The target was large ribosomal subunit protein bL21, or possibly one domain of it.

Target sequence: MSYAIVQISGKQYKVSEGDKITVARLEAEEGETVKITDVLLASNGTDVKIGEPLVAGAEVSIRITEHNRAPKIRVAKFKSKSKYRKVNGHKQLQTLVEVIKIKA

Starting nanobody, numbered sequentially along the chain: QVQLVESGGGLVQAGGSLRLSCAASGYTDSILRMGWYRQAPGKERELVAGIFIGVDVIYYADSVKGRFTISRDNAKNTVYLQMNSLKPEDTAVYYCAALSSSNIYFDYWGQGTQVTVSS

Structure prediction before any mutation:
């Protein structure tokens, strides 16, 4: 199974074609295809191209499926056994993407 | 700041084994990639093996595949390089390196540990 390791917004992701992953909010529009060139490693299962730091000529195409706000992560201390939901005004922005193609 | 300290180098006969250790200390939560490089006299520093920590992917240079094994002890922030079936051409100073989240280049390097393989 082919895979790549890409860096997006300071974070690293192991991706394969067809994967649906959530990353930090991207600027692109829903439905748009974005090419990621920060490819740190690419494998076709037996042959591995190792970036030092990047794999030259490699790219991963992702399609933006939606932009969402994740619920604020809450750490309920004493009240962990009771369901307590308070909506704060700040939510982390996220982008759901589908990995379309790995070109390495 | 991150500090890297290598250990485990030495003199060994061809066919023998050594295990290198690299202990990381300081602000280690930002480390995304750790690896081993080596430099033989008169040659450029070359990649040996490494780990992408957050995604837990290991890689090796072709010249060491099947002979060297890299591993990590997450509890100790220590990376190991088990070197088996050593050859005289493995003679080099071995360097540990770490890459932090703020960069795509290796930011931190250890002092190096000498490995000498006698024929």
């Amino acid at each position: 199974m082919s895979y790549a390791i890409v860096q997006i917004s300071g974070k690293q992701y192991k991706v394969s074609e067809g994967d649906k992953i959530t990353v930090a909010r991207l600027e692109a529009e829903e439905g748009e295809t974005v090419k990621i060139t920060d490819v740190l490693l690419a494998s076709n299962g037996t042959d591995v191209k190792i970036g030092e730091p990047l794999v030259a000529g490699a790219e991963v195409s992702i399609r933006i499926t939606e932009h969402n706000r994740a619920p604020k992560i809450r750490v309920a201390k004493f009240k962990s056994k009771s369901k307590y939901r308070k909506v704060n005004g700040h939510k982390q922005l996220q982008t759901l993407v589908e990995v379309i193609k790995i070109k390495a | 700041q991150v500090q890297l300290v290598e250990s485990g180098g030495g003199l060994v006969q061809a066919g023998g084994s050594l295990r290198l250790s690299c202990a990381a200390s300081g602000y280690t939560d930002s480390i995304l990639r750790m690896g081993w490089y080596r430099q033989a006299p008169g040659k450029e520093r070359e990649l040996v093996a490494g780990i992408f920590i957050g995604v837990d992917v290991i890689y090796y240079a072709d010249s060491v595949k099947g002979r060297f094994t890299i591993s990590r002890d997450n509890a100790k922030n220590t990376v190991y390089l088990q070197m088996n079936s050593l050859k005289p051409e493995d003679t080099a100073v071995y360097y540990c390196a770490a890459l932090s989240s703020s960069n795509i280049y290796f930011d931190y390097w250890g002092q190096g540990t000498q490995v000498t393989v006698s024929s």

All structures and outcomes described here are computational predictions, and none comes from a binding assay.

The first variant, Asp107Leu in CDR3, ranked better than the starting design. The aspartate had made no steady contact, whereas the leucine packed against the target's Glu52 and the pose shifted. Binder Tyr37 also reached that glutamate, and binder Leu32 gained contacts with target Gln7 and Gln12, though a few contacts elsewhere were lost. Removing a negative charge near a glutamate, and offering a nonpolar surface to its carbon chain, plausibly helped. This variant became the incumbent, the design on which further swaps were made and against which they were judged.

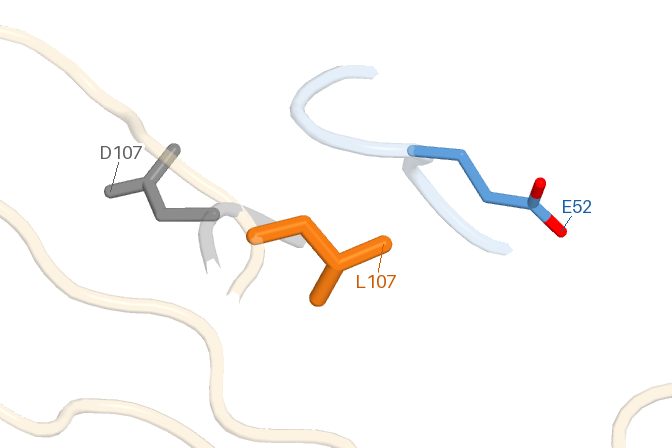
Asp107Leu beside target Glu52, with the old binder laid onto the new pose, the old side chain in gray, the new one in orange and the target in blue. Each close-up shows one of several predicted models, with close polar atoms joined by dashes; some don't hold up in repeat predictions, and the text doesn't count them.

With Arg33Lys/Phe52Gly/Tyr105Thr, one swap in each CDR, the modelled interaction got far weaker. In the incumbent, Arg33 hydrogen-bonded to the backbone of target Gly51, and Phe52 lay against target Ile5, Leu40 and Leu41. Tyr105 rested on the target's Gln7, Asp38, Pro53 and Leu54, with a hydrogen bond to the aspartate. The variant could not be placed on the target with confidence. Losing two aromatic rings at once was a likely cause, but no single swap could be blamed.

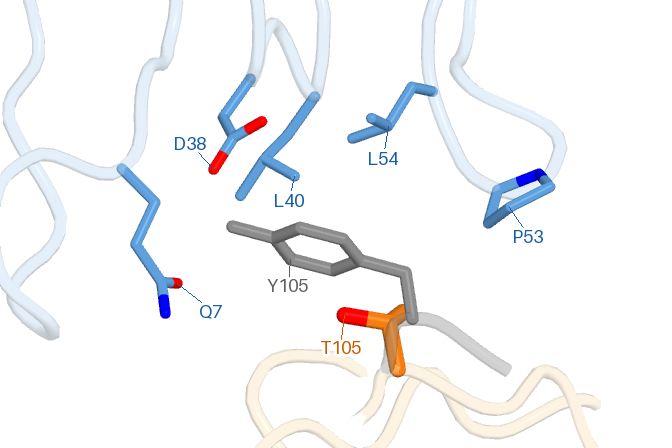
Tyr105Thr, laid onto the incumbent's pose, near target Gln7, Asp38, Leu40, Pro53 and Leu54.

Arg33Ile, in CDR1, underperformed the incumbent in silico. The isoleucine gave up the hydrogen bond to target Gly51 and packed on target Leu40 instead, while the backbone of binder Gly54 gained a hydrogen bond to target Gln12. The new hydrophobic contact looked reasonable, and the contacts alone did not establish why the design suffered.

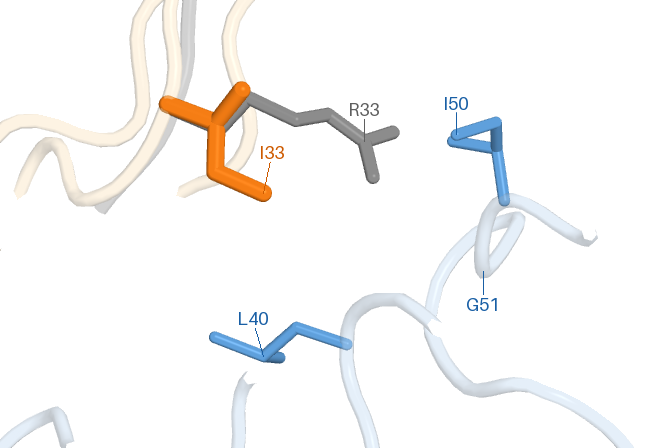
Arg33Ile with target Leu40, Ile50 and Gly51.

Arg33Thr ranked about level with the incumbent. Threonine also lost the bond to target Gly51, and it only grazed target Gln12 and Leu40, while the backbones of binder Gly54 and Val55 bonded to that glutamine. The arginine's hydrogen bond therefore seemed dispensable, and isoleucine's penalty may have come from its larger nonpolar bulk. Arg33 stayed.

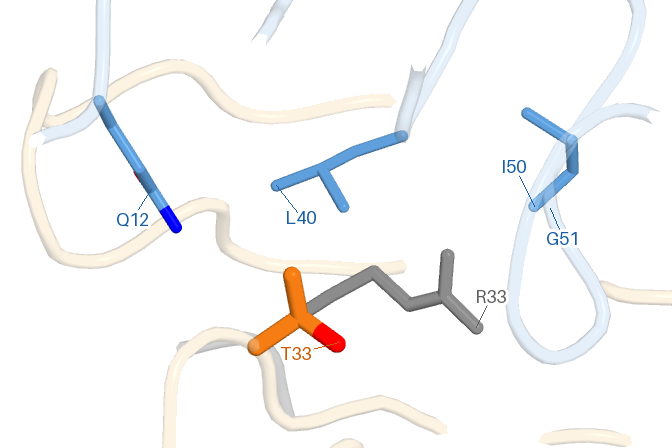
Arg33Thr with target Gln12, Leu40, Ile50 and Gly51.

The predicted effect of Ile53Pro/Val55Ile/Tyr105His was negative. In CDR2, proline lost the faint contact that Ile53 had with target Gln12, and Ile55 kept target Ile5 and Gln12 but no longer reached Tyr13. In CDR3, histidine merely brushed target Pro53 and Leu54, without the tyrosine's broad packing or its bond to target Asp38. Thinner packing in both loops could explain the result, as could a backbone constrained by proline.

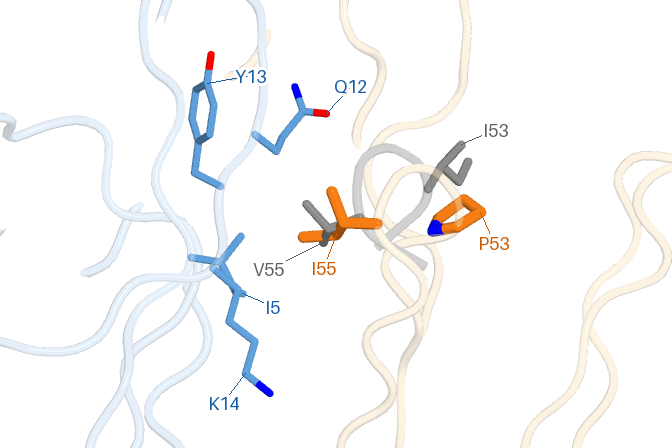
Val55Ile and Ile53Pro with target Ile5, Gln12, Tyr13 and Lys14.

Ile53Val left the modelled interaction essentially unchanged and was not kept. Both side chains made only glancing contact with target Gln12, although the neighbouring binder Gly54 gained a backbone hydrogen bond to it. A residue so peripheral could apparently spare a carbon.

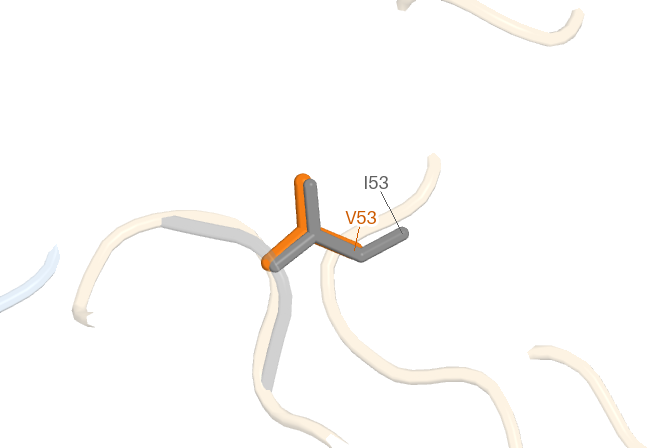
Ile53Val, with no target residue close enough to be drawn.

Ser101Glu, in CDR3, ranked worse. The serine had lain at the fringe of target Gln7, and the glutamate only skimmed that residue and target Gly10. Binder Ile104 gained packing, but binder Leu32 lost its hold on target Gln7 and its backbone bond to Gln12, and binder Tyr37 lost a hydrogen bond to target Glu52. A charge with no complementary partner may have unsettled the interface.

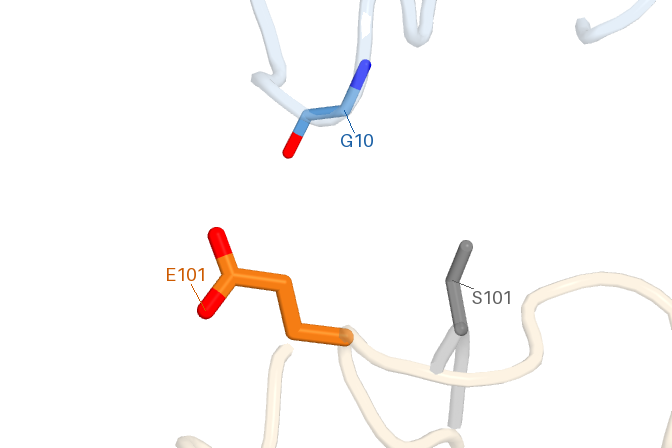
Ser101Glu near target Gly10, with the old binder laid onto the new pose.

Phe52Gly/Leu99Glu/Tyr105Leu underperformed by a wide margin in silico. It removed the ring covering target Ile5, Leu40 and Leu41, put a charge where CDR3's Leu99 had packed on target Pro53, and took away the tyrosine that bonded to target Asp38. No reliable pose emerged. Both variants containing Phe52Gly had now lost their pose, which suggested that this hydrophobic patch needed covering, although each carried other swaps too.

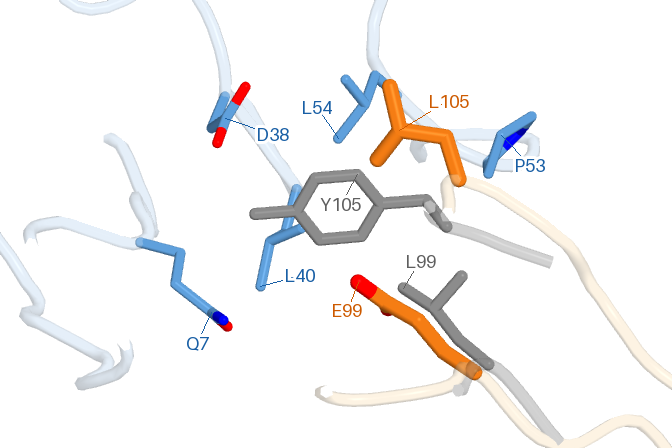
Tyr105Leu and Leu99Glu, laid onto the incumbent's pose, near target Gln7, Asp38, Leu40, Pro53 and Leu54.

For Phe52Tyr/Tyr59Ser/Tyr105Arg, the predicted effect was neutral. Tyr52 kept a ring against target Ile5 and Leu41, exchanging Leu40 for Gln12. Ser59, in CDR2, retained only a trace of the tyrosine's packing on target Val48 and Ile50, and Arg105 scarcely reached target Pro53. New contacts, including binder Leu99 on target Leu40, may have compensated. The variant was set aside, but it showed that the tyrosines at 59 and 105 were replaceable in at least one combination.

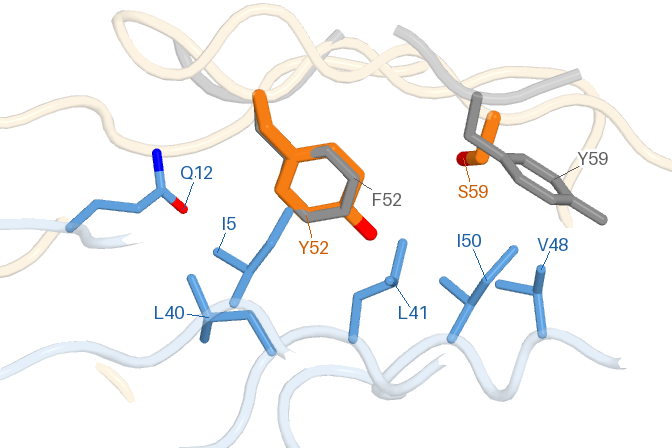
Phe52Tyr and Tyr59Ser with target Ile5, Gln12, Leu40, Leu41, Val48 and Ile50.

The modelled interaction got stronger with Val57Tyr in CDR2. The valine had packed only on target Ile5. The tyrosine spread across the target's Tyr3, Ile5, Lys14 and Leu41 and hydrogen-bonded to Tyr3, while binder Gly54 gained its backbone bond to target Gln12. These strand residues offered aromatic and aliphatic surface with a polar group at the edge, which probably suited a large ring tipped with a hydroxyl. This variant became the incumbent.

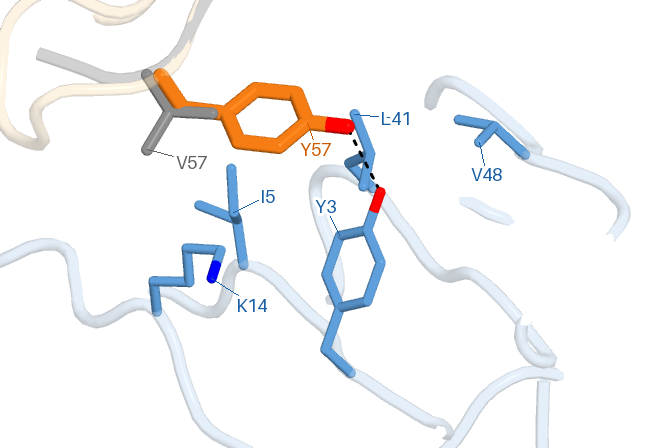
Val57Tyr with target Tyr3, Ile5, Lys14, Leu41 and Val48.

Leu32Lys/Arg33Leu/Tyr57Phe ranked far worse than the new incumbent. Lys32, in CDR1, kept the backbone bond to target Gln12 but lost the leucine's packing on target Gln7 and Leu40. Leu33 still touched target Ile50, without the bond to Gly51. Phe57 stayed on target Tyr3, Ile5 and Lys14, but lost the hydrogen bond to Tyr3 and the contact with Leu41. New bonds from CDR3 to target Gln7 did not make up the deficit, which could not be assigned to any one swap.

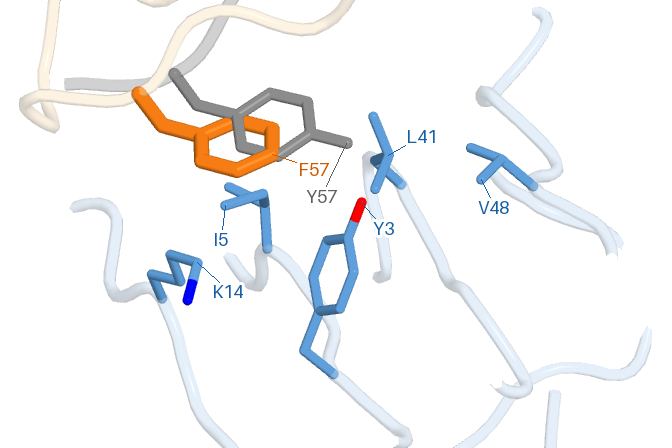
Tyr57Phe with target Tyr3, Ile5, Lys14, Leu41 and Val48.

Phe52Leu made the modelled interaction weaker. The leucine still packed on target Ile5, Leu40 and Leu41, but did not reach Ile50 as the phenylalanine did in this incumbent. Binder Tyr59 also traded target Val48 for Leu41. Hydrophobicity alone was apparently insufficient, and a broad, flat ring probably filled the patch more completely.

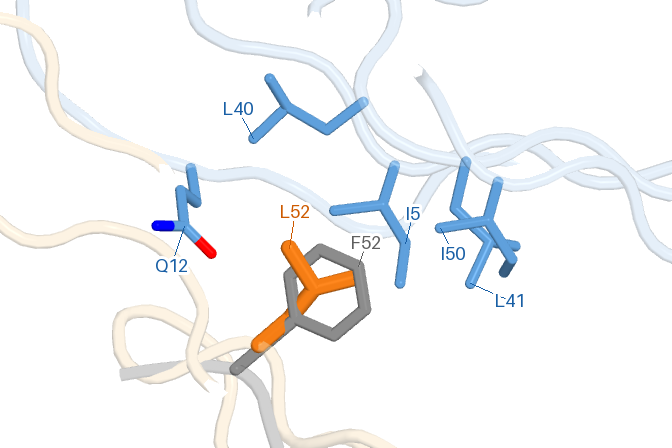
Phe52Leu with target Ile5, Gln12, Leu40, Leu41 and Ile50.

Leu32Lys on its own performed on a par with the incumbent in silico and was not adopted. The lysine kept the backbone bond to target Gln12 and packed against that residue instead of Gln7 and Leu40. Binder Leu99 took up contact with target Leu40, and binder Ser101 and Tyr105 bonded to target Gln7, seemingly covering the vacancies. The large drop with Leu32Lys/Arg33Leu/Tyr57Phe thus more likely came from the other two swaps or from the combination.

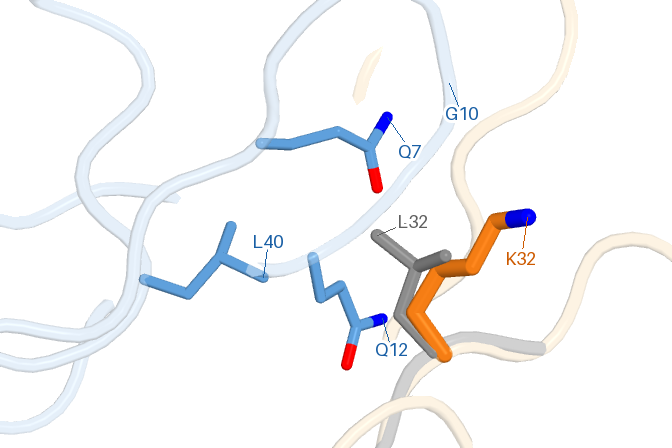
Leu32Lys with target Gln7, Gly10, Gln12 and Leu40.

Phe52Tyr, now tried alone, ranked about the same, and the phenylalanine was retained. Tyrosine held target Ile5 and Leu41 while letting go of Leu40 and Ile50, and binder Gly54 lost its bond to target Gln12. Tyrosine had fewer packing partners than leucine at this position, yet only leucine carried a penalty. Aromatic shape therefore seemed to matter more than the number of neighbours.

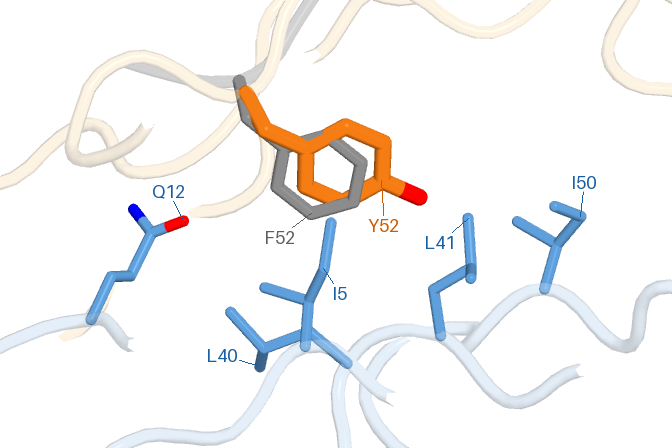
Phe52Tyr with target Ile5, Gln12, Leu40, Leu41 and Ile50.

Arg33Ala had no appreciable predicted effect, so the incumbent stood. Alanine lost both the packing on target Ile50 and the bond to target Gly51, with nothing steady in their place, while binder Leu99 gained contact with target Leu40. As with threonine, a small residue was tolerated. Isoleucine's penalty looked more like a poor fit than a need for arginine.

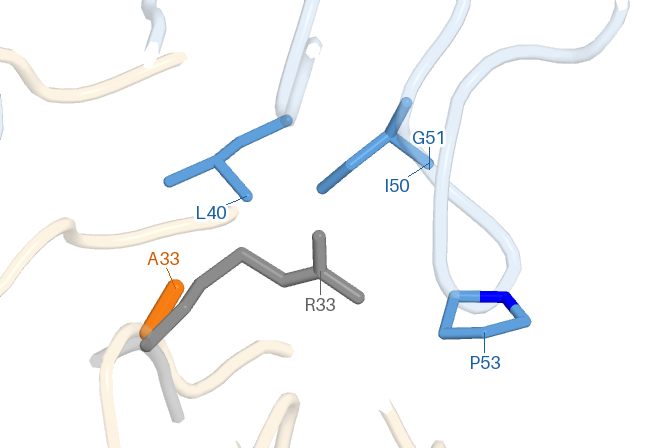
Arg33Ala with target Leu40, Ile50, Gly51 and Pro53.

Gly54Leu, in CDR2, underperformed in silico. The leucine preserved the backbone bond to target Gln12 and added packing against it. Binder Val55 also bonded to that glutamine, and framework Arg45 formed a salt bridge with target Glu52. These gains did not explain the outcome. Glycine can adopt backbone angles that strain other residues, and the loop may have depended on that freedom.

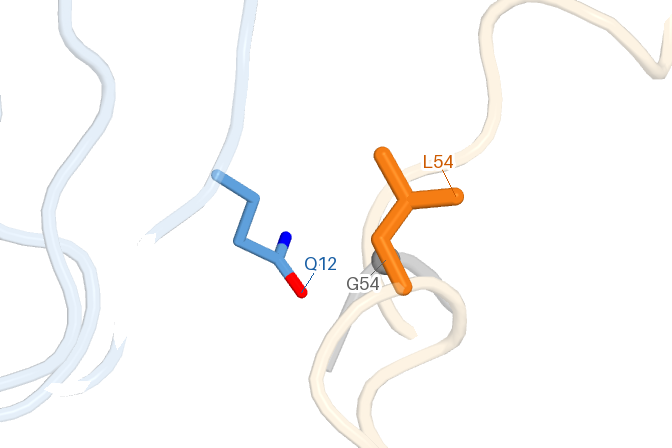
Gly54Leu beside target Gln12.

Leu32Ile/Leu99Thr/Phe106Lys outperformed the incumbent in silico. Ile32 kept target Leu40 and packed on Gln12, giving up the contact with Gln7 and the backbone bond. Thr99 only brushed target Leu40 and Pro53, where the leucine had packed on the proline, and CDR3's Lys106 stayed as marginal to that proline as the phenylalanine had been. The clearer gains came from unchanged residues: binder Arg33 packed on target Leu40 and bonded to the backbone of target Pro53, and binder Tyr59 reached target Leu41. A smaller residue at 99 may have made room for the arginine, but the swaps were not tested separately. All three were carried into the new incumbent.

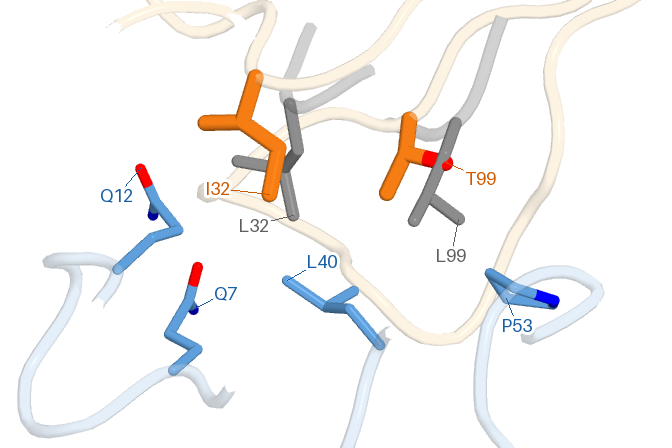
Leu32Ile and Leu99Thr with target Gln7, Gln12, Leu40 and Pro53.

The predicted effect of Val55Gly/Ile104Glu/Leu107Pro was strongly negative. Gly55 lost the valine's packing on target Ile5 and Gln12, and Pro107 lost the leucine's on target Glu52 and Pro53. In CDR3, Ile104 had lain against target Gln7, Asp38 and Leu54, whereas the glutamate hardly met the target, apart from grazing Pro53. Repulsion from the aspartate may have contributed. Binder Tyr105 gained contacts with target Gln7 and Asp38, but these apparently could not offset the combined loss of nonpolar packing.

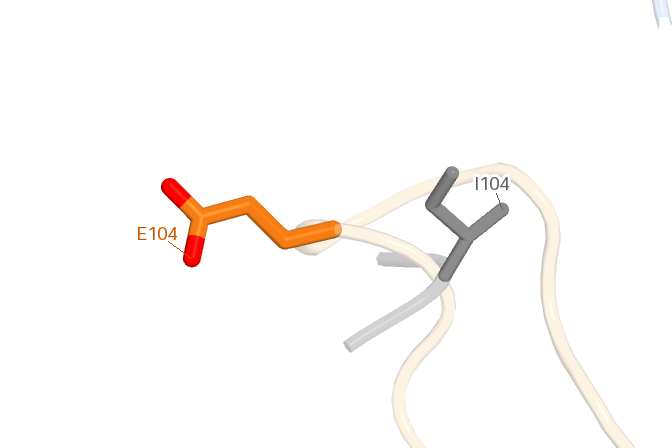
Ile104Glu, with the old binder laid onto the new pose and no target residue close enough to be drawn.

The best design overall carried Leu32Ile/Val57Tyr/Leu99Thr/Phe106Lys/Asp107Leu. It ranked far better than the starting nanobody, and its interface was predicted with confidence.

Final sequence: QVQLVESGGGLVQAGGSLRLSCAASGYTDSIIRMGWYRQAPGKERELVAGIFIGVDYIYYADSVKGRFTISRDNAKNTVYLQMNSLKPEDTAVYYCAATSSSNIYKLYWGQGTQVTVSS

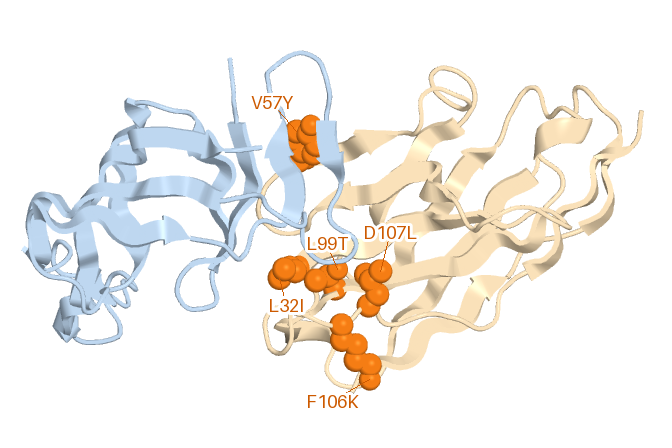
The whole final complex, with the target in pale blue, the binder in pale orange and the side chains that differ from the start as orange spheres.

The predictions favored a binder that covered the target's hydrophobic strand surface with aromatic side chains from CDR2. Position 52 did best with phenylalanine or tyrosine over target Ile5 and Leu41, and position 57 with a tyrosine that both packed on and hydrogen-bonded to target Tyr3. Leucine was preferred to aspartate at 107, against target Glu52 and Pro53. Binder Ile32, Val55 and Ile104 supplied further nonpolar packing, though their individual contributions were not isolated. Binder Arg33 bonded to the target backbone at Leu40, Gly51 and Pro53 in the final design, yet small residues had served equally well in earlier backgrounds, and Tyr59 and Tyr105 had also been replaceable in one combination.

The predictions disfavored losing the ring at 52, placing isoleucine at 33, replacing Gly54 with leucine, and stripping several nonpolar contacts at once. Every variant that added a glutamate to CDR3, which faced the target's acidic Asp38 and Glu52, also ranked worse, although only Ser101Glu was tested alone.